Exposed oily side chains reward a binder that covers them, while acidic ones resist losing their water unless they gain a polar partner. This site on the polyketide-8 synthase acyl carrier protein from Myxococcota mixes both kinds across its helices and loops, and our binder, a nanobody, has to accommodate them together. All structures and outcomes here are computed rather than measured, so real binding may differ.

Target sequence: MSAQSQVLNELLTLAAERFRKERSELDEAADMFDALDIDSMQALSLLSALEEKFGVEIPDYEVQDVRTFAELADVVASRI

Starting nanobody: QVQLQESGGGLVQAGGSLRLSCAASGSVSSRAVMGWYRQAPGKQREFVAISGSRGTEYAGSVKGRFTISRDNAKNTVYLQMNSLEPEDTAVYYCNVLNAFREYWGQGTQVTVSA

Predicted complex (target, then binder):
């Protein structure tokens, strides 16, 4: 399993648990903010949890345009 | 990028009121978190109020006297400050968290005279 696939799977699991959503209903290509019905503080919290899980630090400019689960997973995986 | 323009500060007597405004320009999501912080001379910047999708939060020292509100159509956040006290004297900063990036205004001075 690729690093991207592992990160994406963990992200979807974490997001579903954290925001009480059905894992099976989260589409990797969907806008995370809409799919999870969250604001920017909640989204930053999710990113922070992912950084801790994988032991990475992501510069602001690499995530400033990120909207989808797949995009976030790509950025995190690139730092592993 | 997001740029912030604060207004509404000034000099007011204790017991008076002021309303601060902060207009955000650029691409700002309706899911952004907007808020206010303040810094008195010689002190650390402290939280005042925030507005997000989970509602509003206030620092204990301003609760009941200050009210945050926002107009998403104008990308503007307001701070209504009532029953002002000399201890509220500070530079007030607008703060916006848009997606994964945080932005700060330059600040507006509020001075409350006894």
């Amino acid at each position: 399993m690729s690093a991207q696939s592992q990160v994406l799977n963990e992200l979807l699991t974490l997001a579903a648990e954290r925001f009480r959503k059905e894992r099976s209903e989260l589409d990797e290509a969907a806008d995370m903010f809409d799919a999870l019905d969250i604001d920017s503080m909640q989204a930053l919290s999710l990113l922070s949890a992912l950084e801790e899980k994988f032991g990475v630090e992501i510069p602001d400019y690499e995530v400033q345009d990120v909207r989808t689960f797949a995009e976030l997973a790509d950025v995190v995986a690139s730092r592993i | 990028q997001v740029q912030l323009q604060e207004s509404g500060g000034g000099l007011v007597q204790a017991g008076g009121s002021l309303r601060l405004s902060c207009a955000a320009s650029g691409s700002v999501s309706s899911r952004a978190v907007m808020g206010w912080y303040r810094q008195a001379p010689g002190k650390q910047r402290e939280f005042v109020a925030i507005s997000g999708s989970r509602g509003t939060e206030y620092a204990g020292s301003v609760k009941g006297r200050f009210t945050i509100s926002r107009d998403n159509a104008k990308n503007t956040v307001y701070l209504q400050m009532n029953s002002l006290e000399p201890e509220d004297t500070a530079v007030y900063y607008c703060n916006v968290l848009n997606a994964f990036r945080e932005y700060w205004g330059q600040g507006t001075q509020v001075t409350v005279s006894a």

Numbering runs sequentially along each chain, with no antibody scheme. Each round edits the best nanobody so far, called the incumbent.

## Round 1: V33T

The binder's V33, in CDR1, rests against target D39 and M41. Does V33T bring about stronger binding than the incumbent's?

No, predicted binding weakens sharply, and no reliable pose emerges. Threonine is about the size of valine, so the likely problem is a hydroxyl where a nonpolar contact is needed.

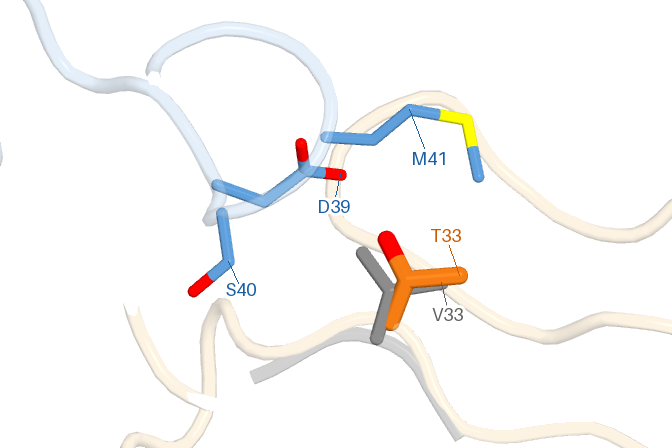
V33T overlaid on the earlier pose, with the old side chain gray, the new one orange, and target D39, S40 and M41 blue. These views use one predicted model apiece and draw its polar contacts as dashes; the text counts only contacts that most of the models share.

## Round 2: S53R

In CDR2, the binder's S53 hydrogen-bonds through its backbone to target D39. Would you estimate that S53R improves, impairs or maintains binding?

It likely impairs it severely, leaving the complex uncertain. A positive charge looks attractive beside an aspartate, but arginine may be too bulky here.

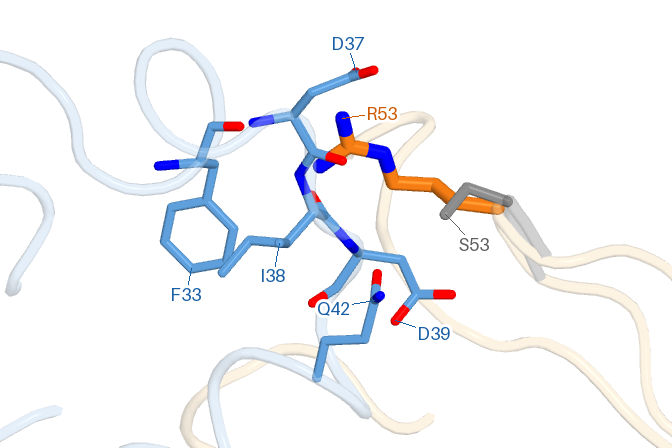
S53R overlaid on the earlier pose, with target D37, D39 and Q42.

## Round 3: S29R

S29 in the binder's CDR1 only grazes target R67. If the binder carried S29R, would binding get stronger?

No, it is predicted to weaken instead. The arginine forms a salt bridge with target D31 but also lies against R67, and repulsion between the positive charges probably outweighs the gain.

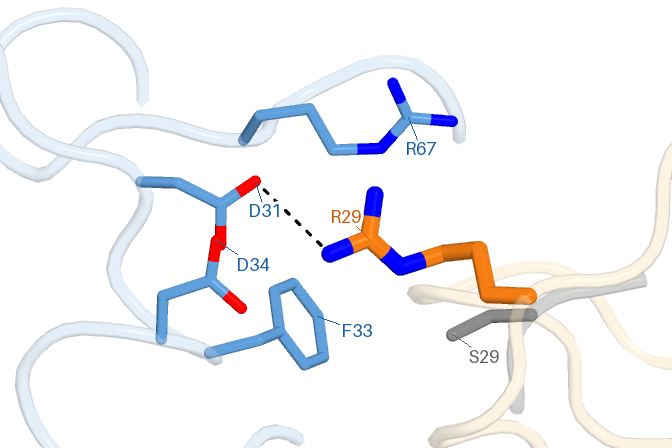
S29R with target D31, D34 and R67.

## Round 4: G52K

The binder's G52, in CDR2, makes glancing contact with target D39. Is binding better after G52K, or not?

Better, by prediction, and K52 joins the incumbent. The lysine lies against target M41, while binder I50 loosens from M41 and binder R54 leaves target Q42. Lysine's hydrocarbon stem, covering the methionine, may matter more than its charge.

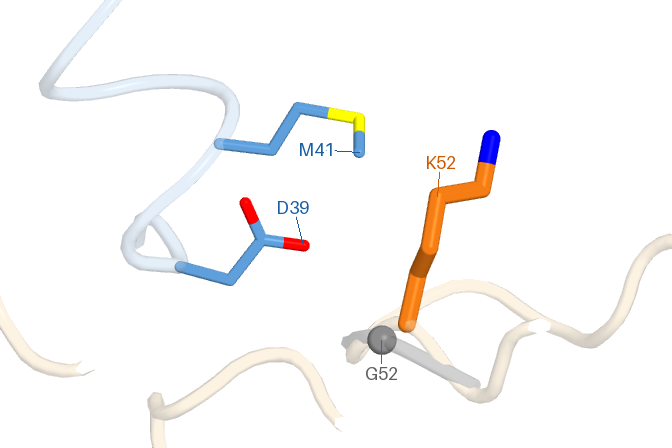
G52K with target D39 and M41.

## Round 5: L97S

In CDR3, the binder's L97 nestles against target S40, M41 and L44, with a backbone hydrogen bond to S40. Is L97S a gain, a loss or a wash?

A large predicted loss, with no dependable pose. Serine is presumably too small and polar to cover this hydrophobic stretch of helix.

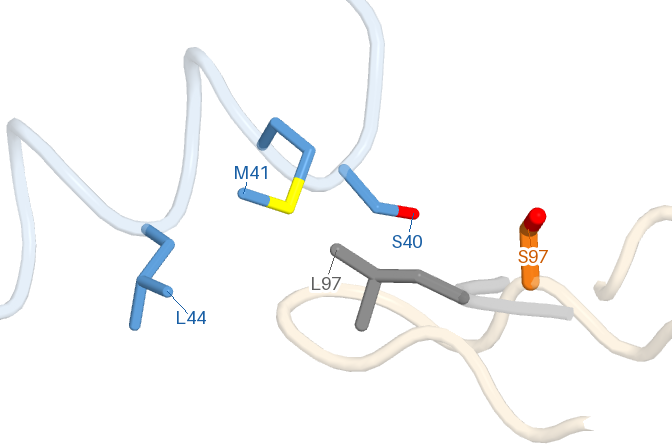
L97S with target S40, M41 and L44.

## Round 6: F100W

The binder's F100, in CDR3, occupies a pocket formed by target M32, F33, A43, L44, L47, V63 and V66. Does F100W reduce binding?

No, computed binding roughly holds, and the incumbent stays. Tryptophan keeps most of the packing and hydrogen-bonds to the target backbone at V63 and V66, but binder L97 stops resting on target S40. These changes may cancel.

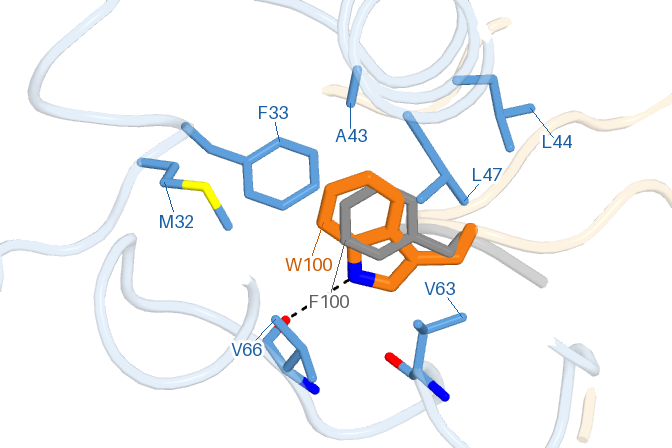
F100W with target F33, L44, V63 and V66.

## Round 7: R101G

Next along CDR3, the binder's R101 lies against target Q64 and hydrogen-bonds to it. Does R101G bring about stronger binding?

No, modelled binding weakens greatly, and the nanobody cannot be placed reliably. Glycine removes the side chain that reaches Q64 and may also loosen the loop.

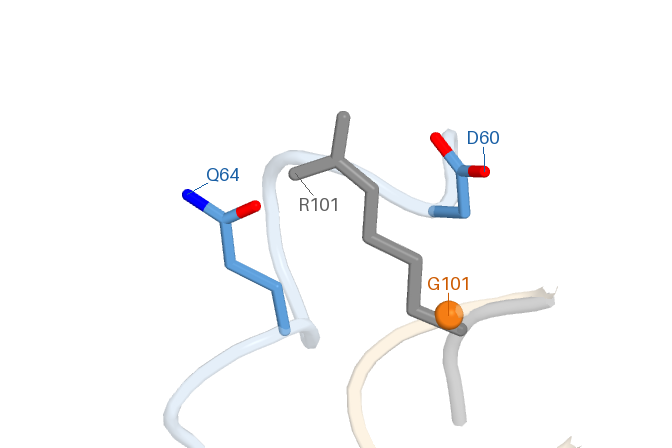
R101G overlaid on the earlier pose, with target D60 and Q64.

## Round 8: R101N

R101N swaps the same binder arginine, the partner of target Q64, for a short amide. Do you expect this to improve, impair or maintain binding?

It likely impairs it badly. Asparagine bonds to the backbone of target D60 but loses Q64, and binder S53 disengages from target D39. Both replacements suggest that this position needs arginine's reach, its charge, or both.

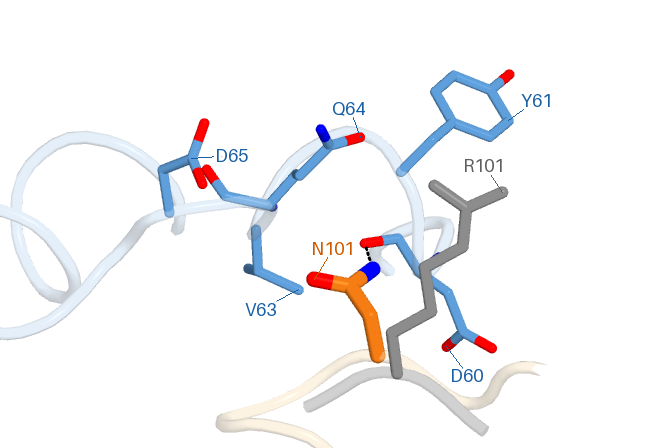
R101N with target D60, Y61 and Q64.

## Round 9: L97N

Return to the binder's L97, which covers target S40, M41 and L44. With L97N, would binding get stronger?

No, it is expected to be far weaker, and no trustworthy pose appears. Asparagine is closer to leucine in size than serine is, which points to polarity as their shared problem.

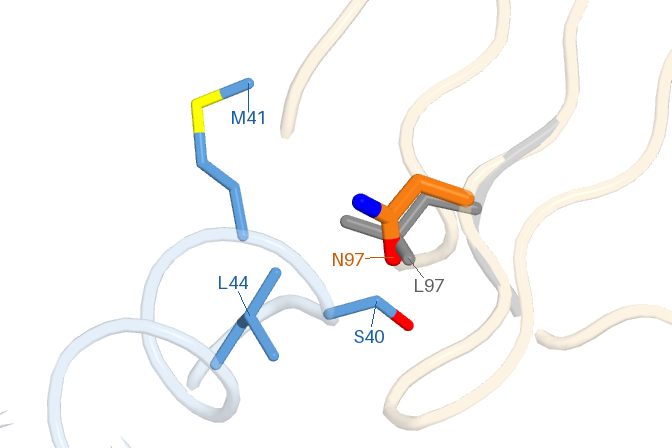
L97N overlaid on the earlier pose, with target S40, M41 and L44.

## Round 10: F100Y

F100Y adds a hydroxyl to the binder ring that fills the target's hydrophobic pocket. Is binding better afterward, or not?

It is predicted to be worse. Tyrosine keeps target F33, A43, L47, V63 and V66 but loses M32 and L44. Its hydroxyl gains no hydrogen bond to the target, unlike tryptophan, so burying it probably goes uncompensated.

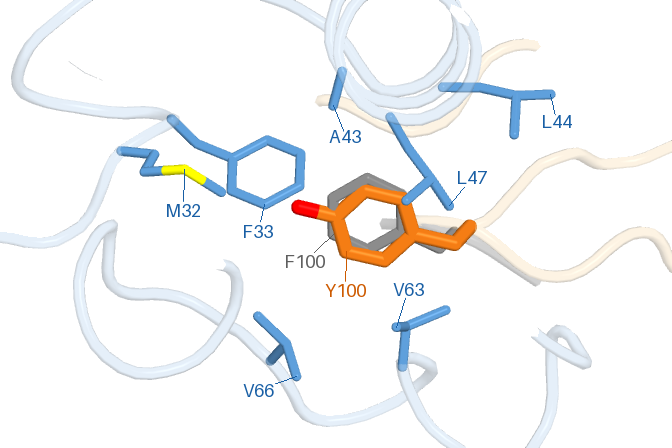
F100Y with target M32, F33, L44 and L47.

## Round 11: F100M

F100M puts a flexible, nonpolar binder side chain into that same pocket. Gain, loss or wash?

A heavy computed loss. Methionine reaches target L72 but gives up F33, while binder S53 loses target D39 and binder L97 loses its packing against target S40. Taken together, the replacements suggest that the pocket prefers a broad aromatic ring to hydrophobicity alone.

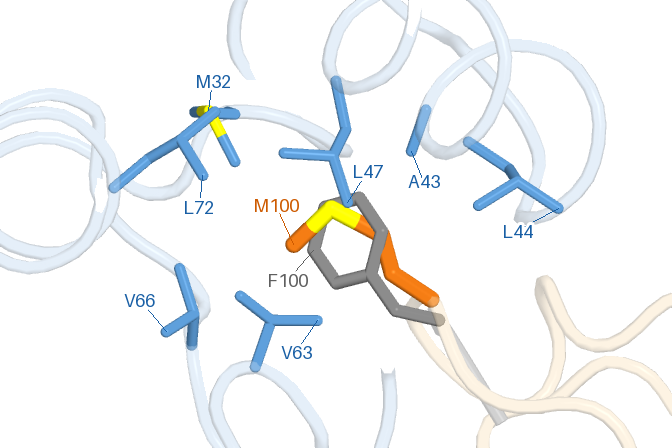
F100M with target M32, L47 and L72.

## Round 12: A99Q

The binder's A99, in CDR3, contributes just a backbone hydrogen bond to target S40. Does A99Q reduce binding?

No, it increases predicted binding, and Q99 is carried forward. Glutamine keeps that bond, leans on target F33, and hydrogen-bonds to target R67 and the backbone of Q64. A neutral amide can both donate and accept hydrogen bonds, which seems to suit this polar rim.

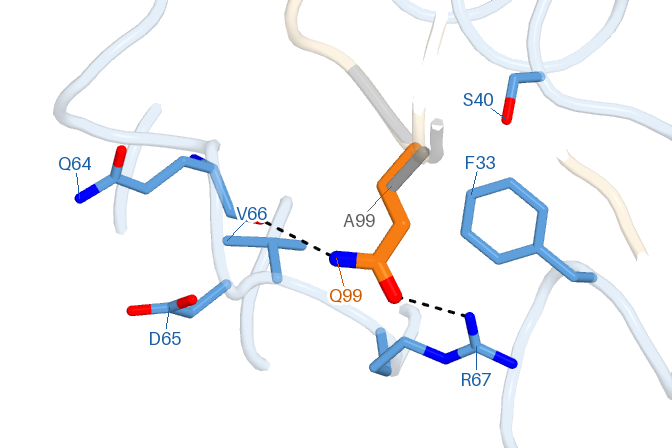
A99Q with target F33, S40, Q64 and R67.

## Round 13: R31S

In CDR1, the binder's R31 forms salt bridges with target D34 and D37, rests on F33, and bonds to the backbone of F33 and I38. Its own backbone holds target S40. Does R31S bring about stronger binding?

No, predicted binding falls steeply. Only the bonds to S40 survive, so the lost side-chain network is the likely cause.

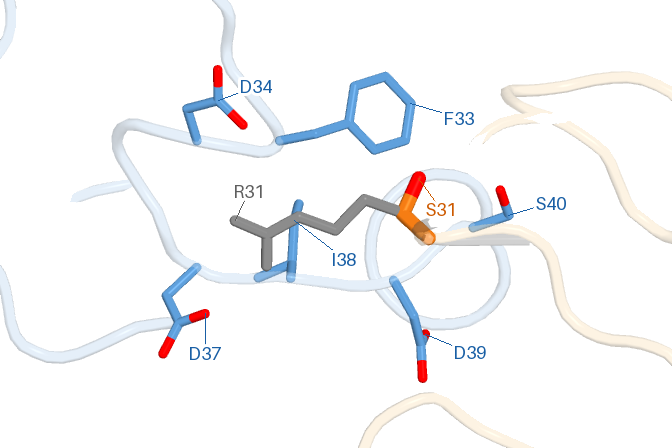
R31S with target F33, D34, D37 and S40.

## Round 14: R54G

The binder's R54, in CDR2, now forms a salt bridge with target D37. Would you estimate that R54G improves, impairs or maintains binding?

It likely improves it, and G54 enters the incumbent. Glycine makes no lasting contact with the target, so the contacts do not explain the gain. The loop may simply settle more easily.

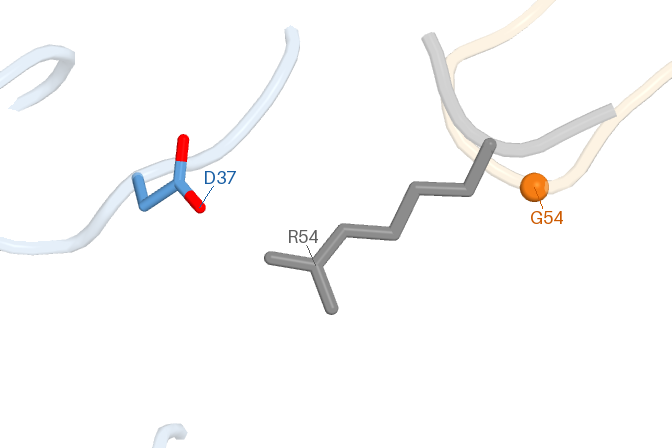
R54G with target D37.

## Round 15: E102H

E102 in the binder's CDR3 has no consistent partner on the target. If the binder carried E102H, would binding get stronger?

Yes, it is predicted to strengthen, and H102 is kept. Histidine merely brushes target L44. Removing a negative charge near an acidic target may count for more than that touch.

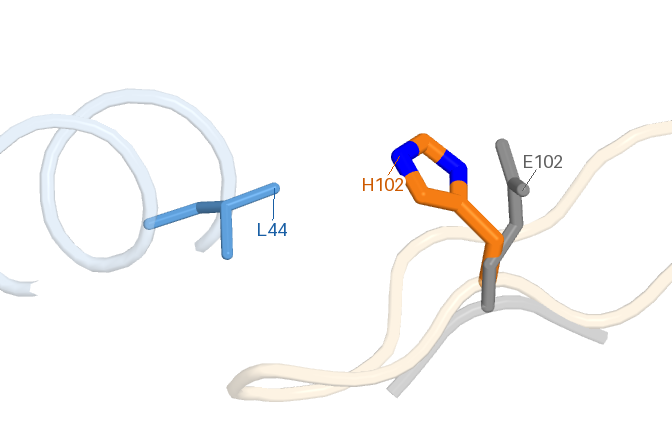
E102H with target L44.

## Round 16: R31Y

The binder's R31 still bridges target D34 and D37 and bonds to the neighbouring backbone. Is binding better after R31Y, or not?

Modelled binding is worse. Tyrosine lies against target F33, D34 and D39, hydrogen-bonds to D34 and keeps the bonds to S40. Like serine, it lacks the charge for salt bridges, and its packing apparently compensates only in part.

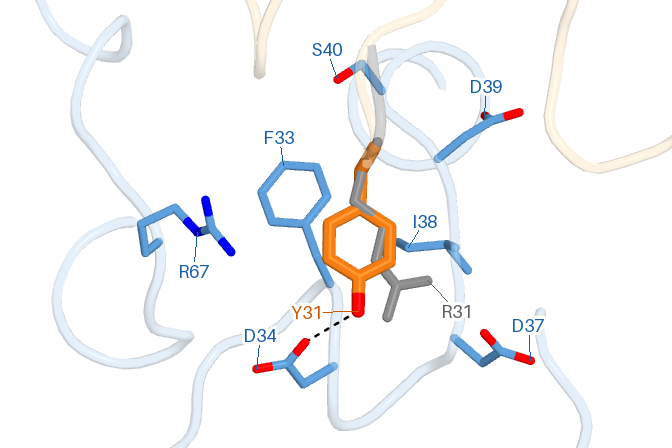
R31Y with target F33, D34, D37 and D39.

## Round 17: I50V

The binder's I50, in CDR2, now only skims target M41. Is I50V a gain, a loss or a wash?

A predicted wash, so the incumbent stays. Valine touches M41 just as lightly, suggesting that the extra carbon contributes little.

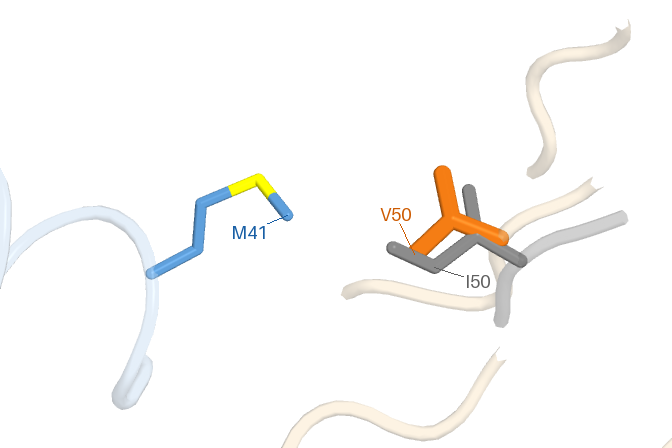
I50V with target M41.

## What the target asks of a binder

The best design carries G52K, R54G, A99Q and E102H. It is predicted to bind far better than the starting nanobody, with a confidently modelled interface.

Final nanobody: QVQLQESGGGLVQAGGSLRLSCAASGSVSSRAVMGWYRQAPGKQREFVAISKSGGTEYAGSVKGRFTISRDNAKNTVYLQMNSLEPEDTAVYYCNVLNQFRHYWGQGTQVTVSA

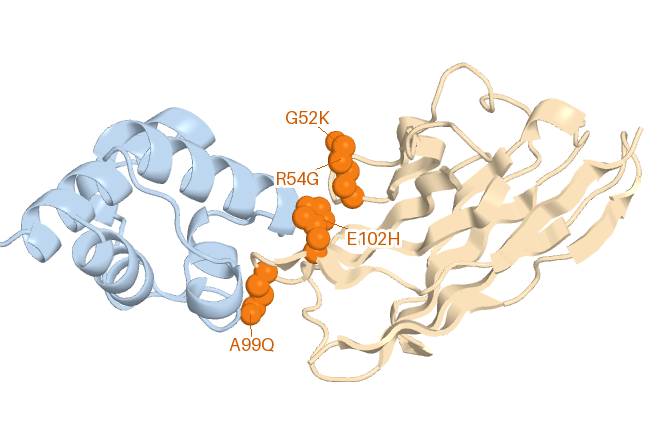
The final complex, with the target pale blue, the binder pale orange, and side chains that differ from the start as orange spheres.

The predictions favor a hydrophobic centre on the binder: phenylalanine or tryptophan at 100 to fill the pocket, leucine at 97 over target M41 and L44, and valine at 33 beside M41. Around it, they favor polar side chains with reach. Binder R31 pairs with target D34 and D37, binder Q99 bonds to target R67 and the Q64 backbone, and binder R101 holds target Q64 and, in the final model, forms a salt bridge with D60.

They also favor keeping the binder's small S53 against target D39, with lysine at 52, glycine at 54 and histidine at 102, though none of these last three is a main contact in the final model. Binder position 50 accepts isoleucine or valine.

The predictions argue against polar replacements at binder positions 33 and 97, tyrosine or methionine at 100, and giving up the arginines at 31 and 101. They also discourage adding arginine at 29 or 53: even on this acidic target, positive charge appears to help only where it fits.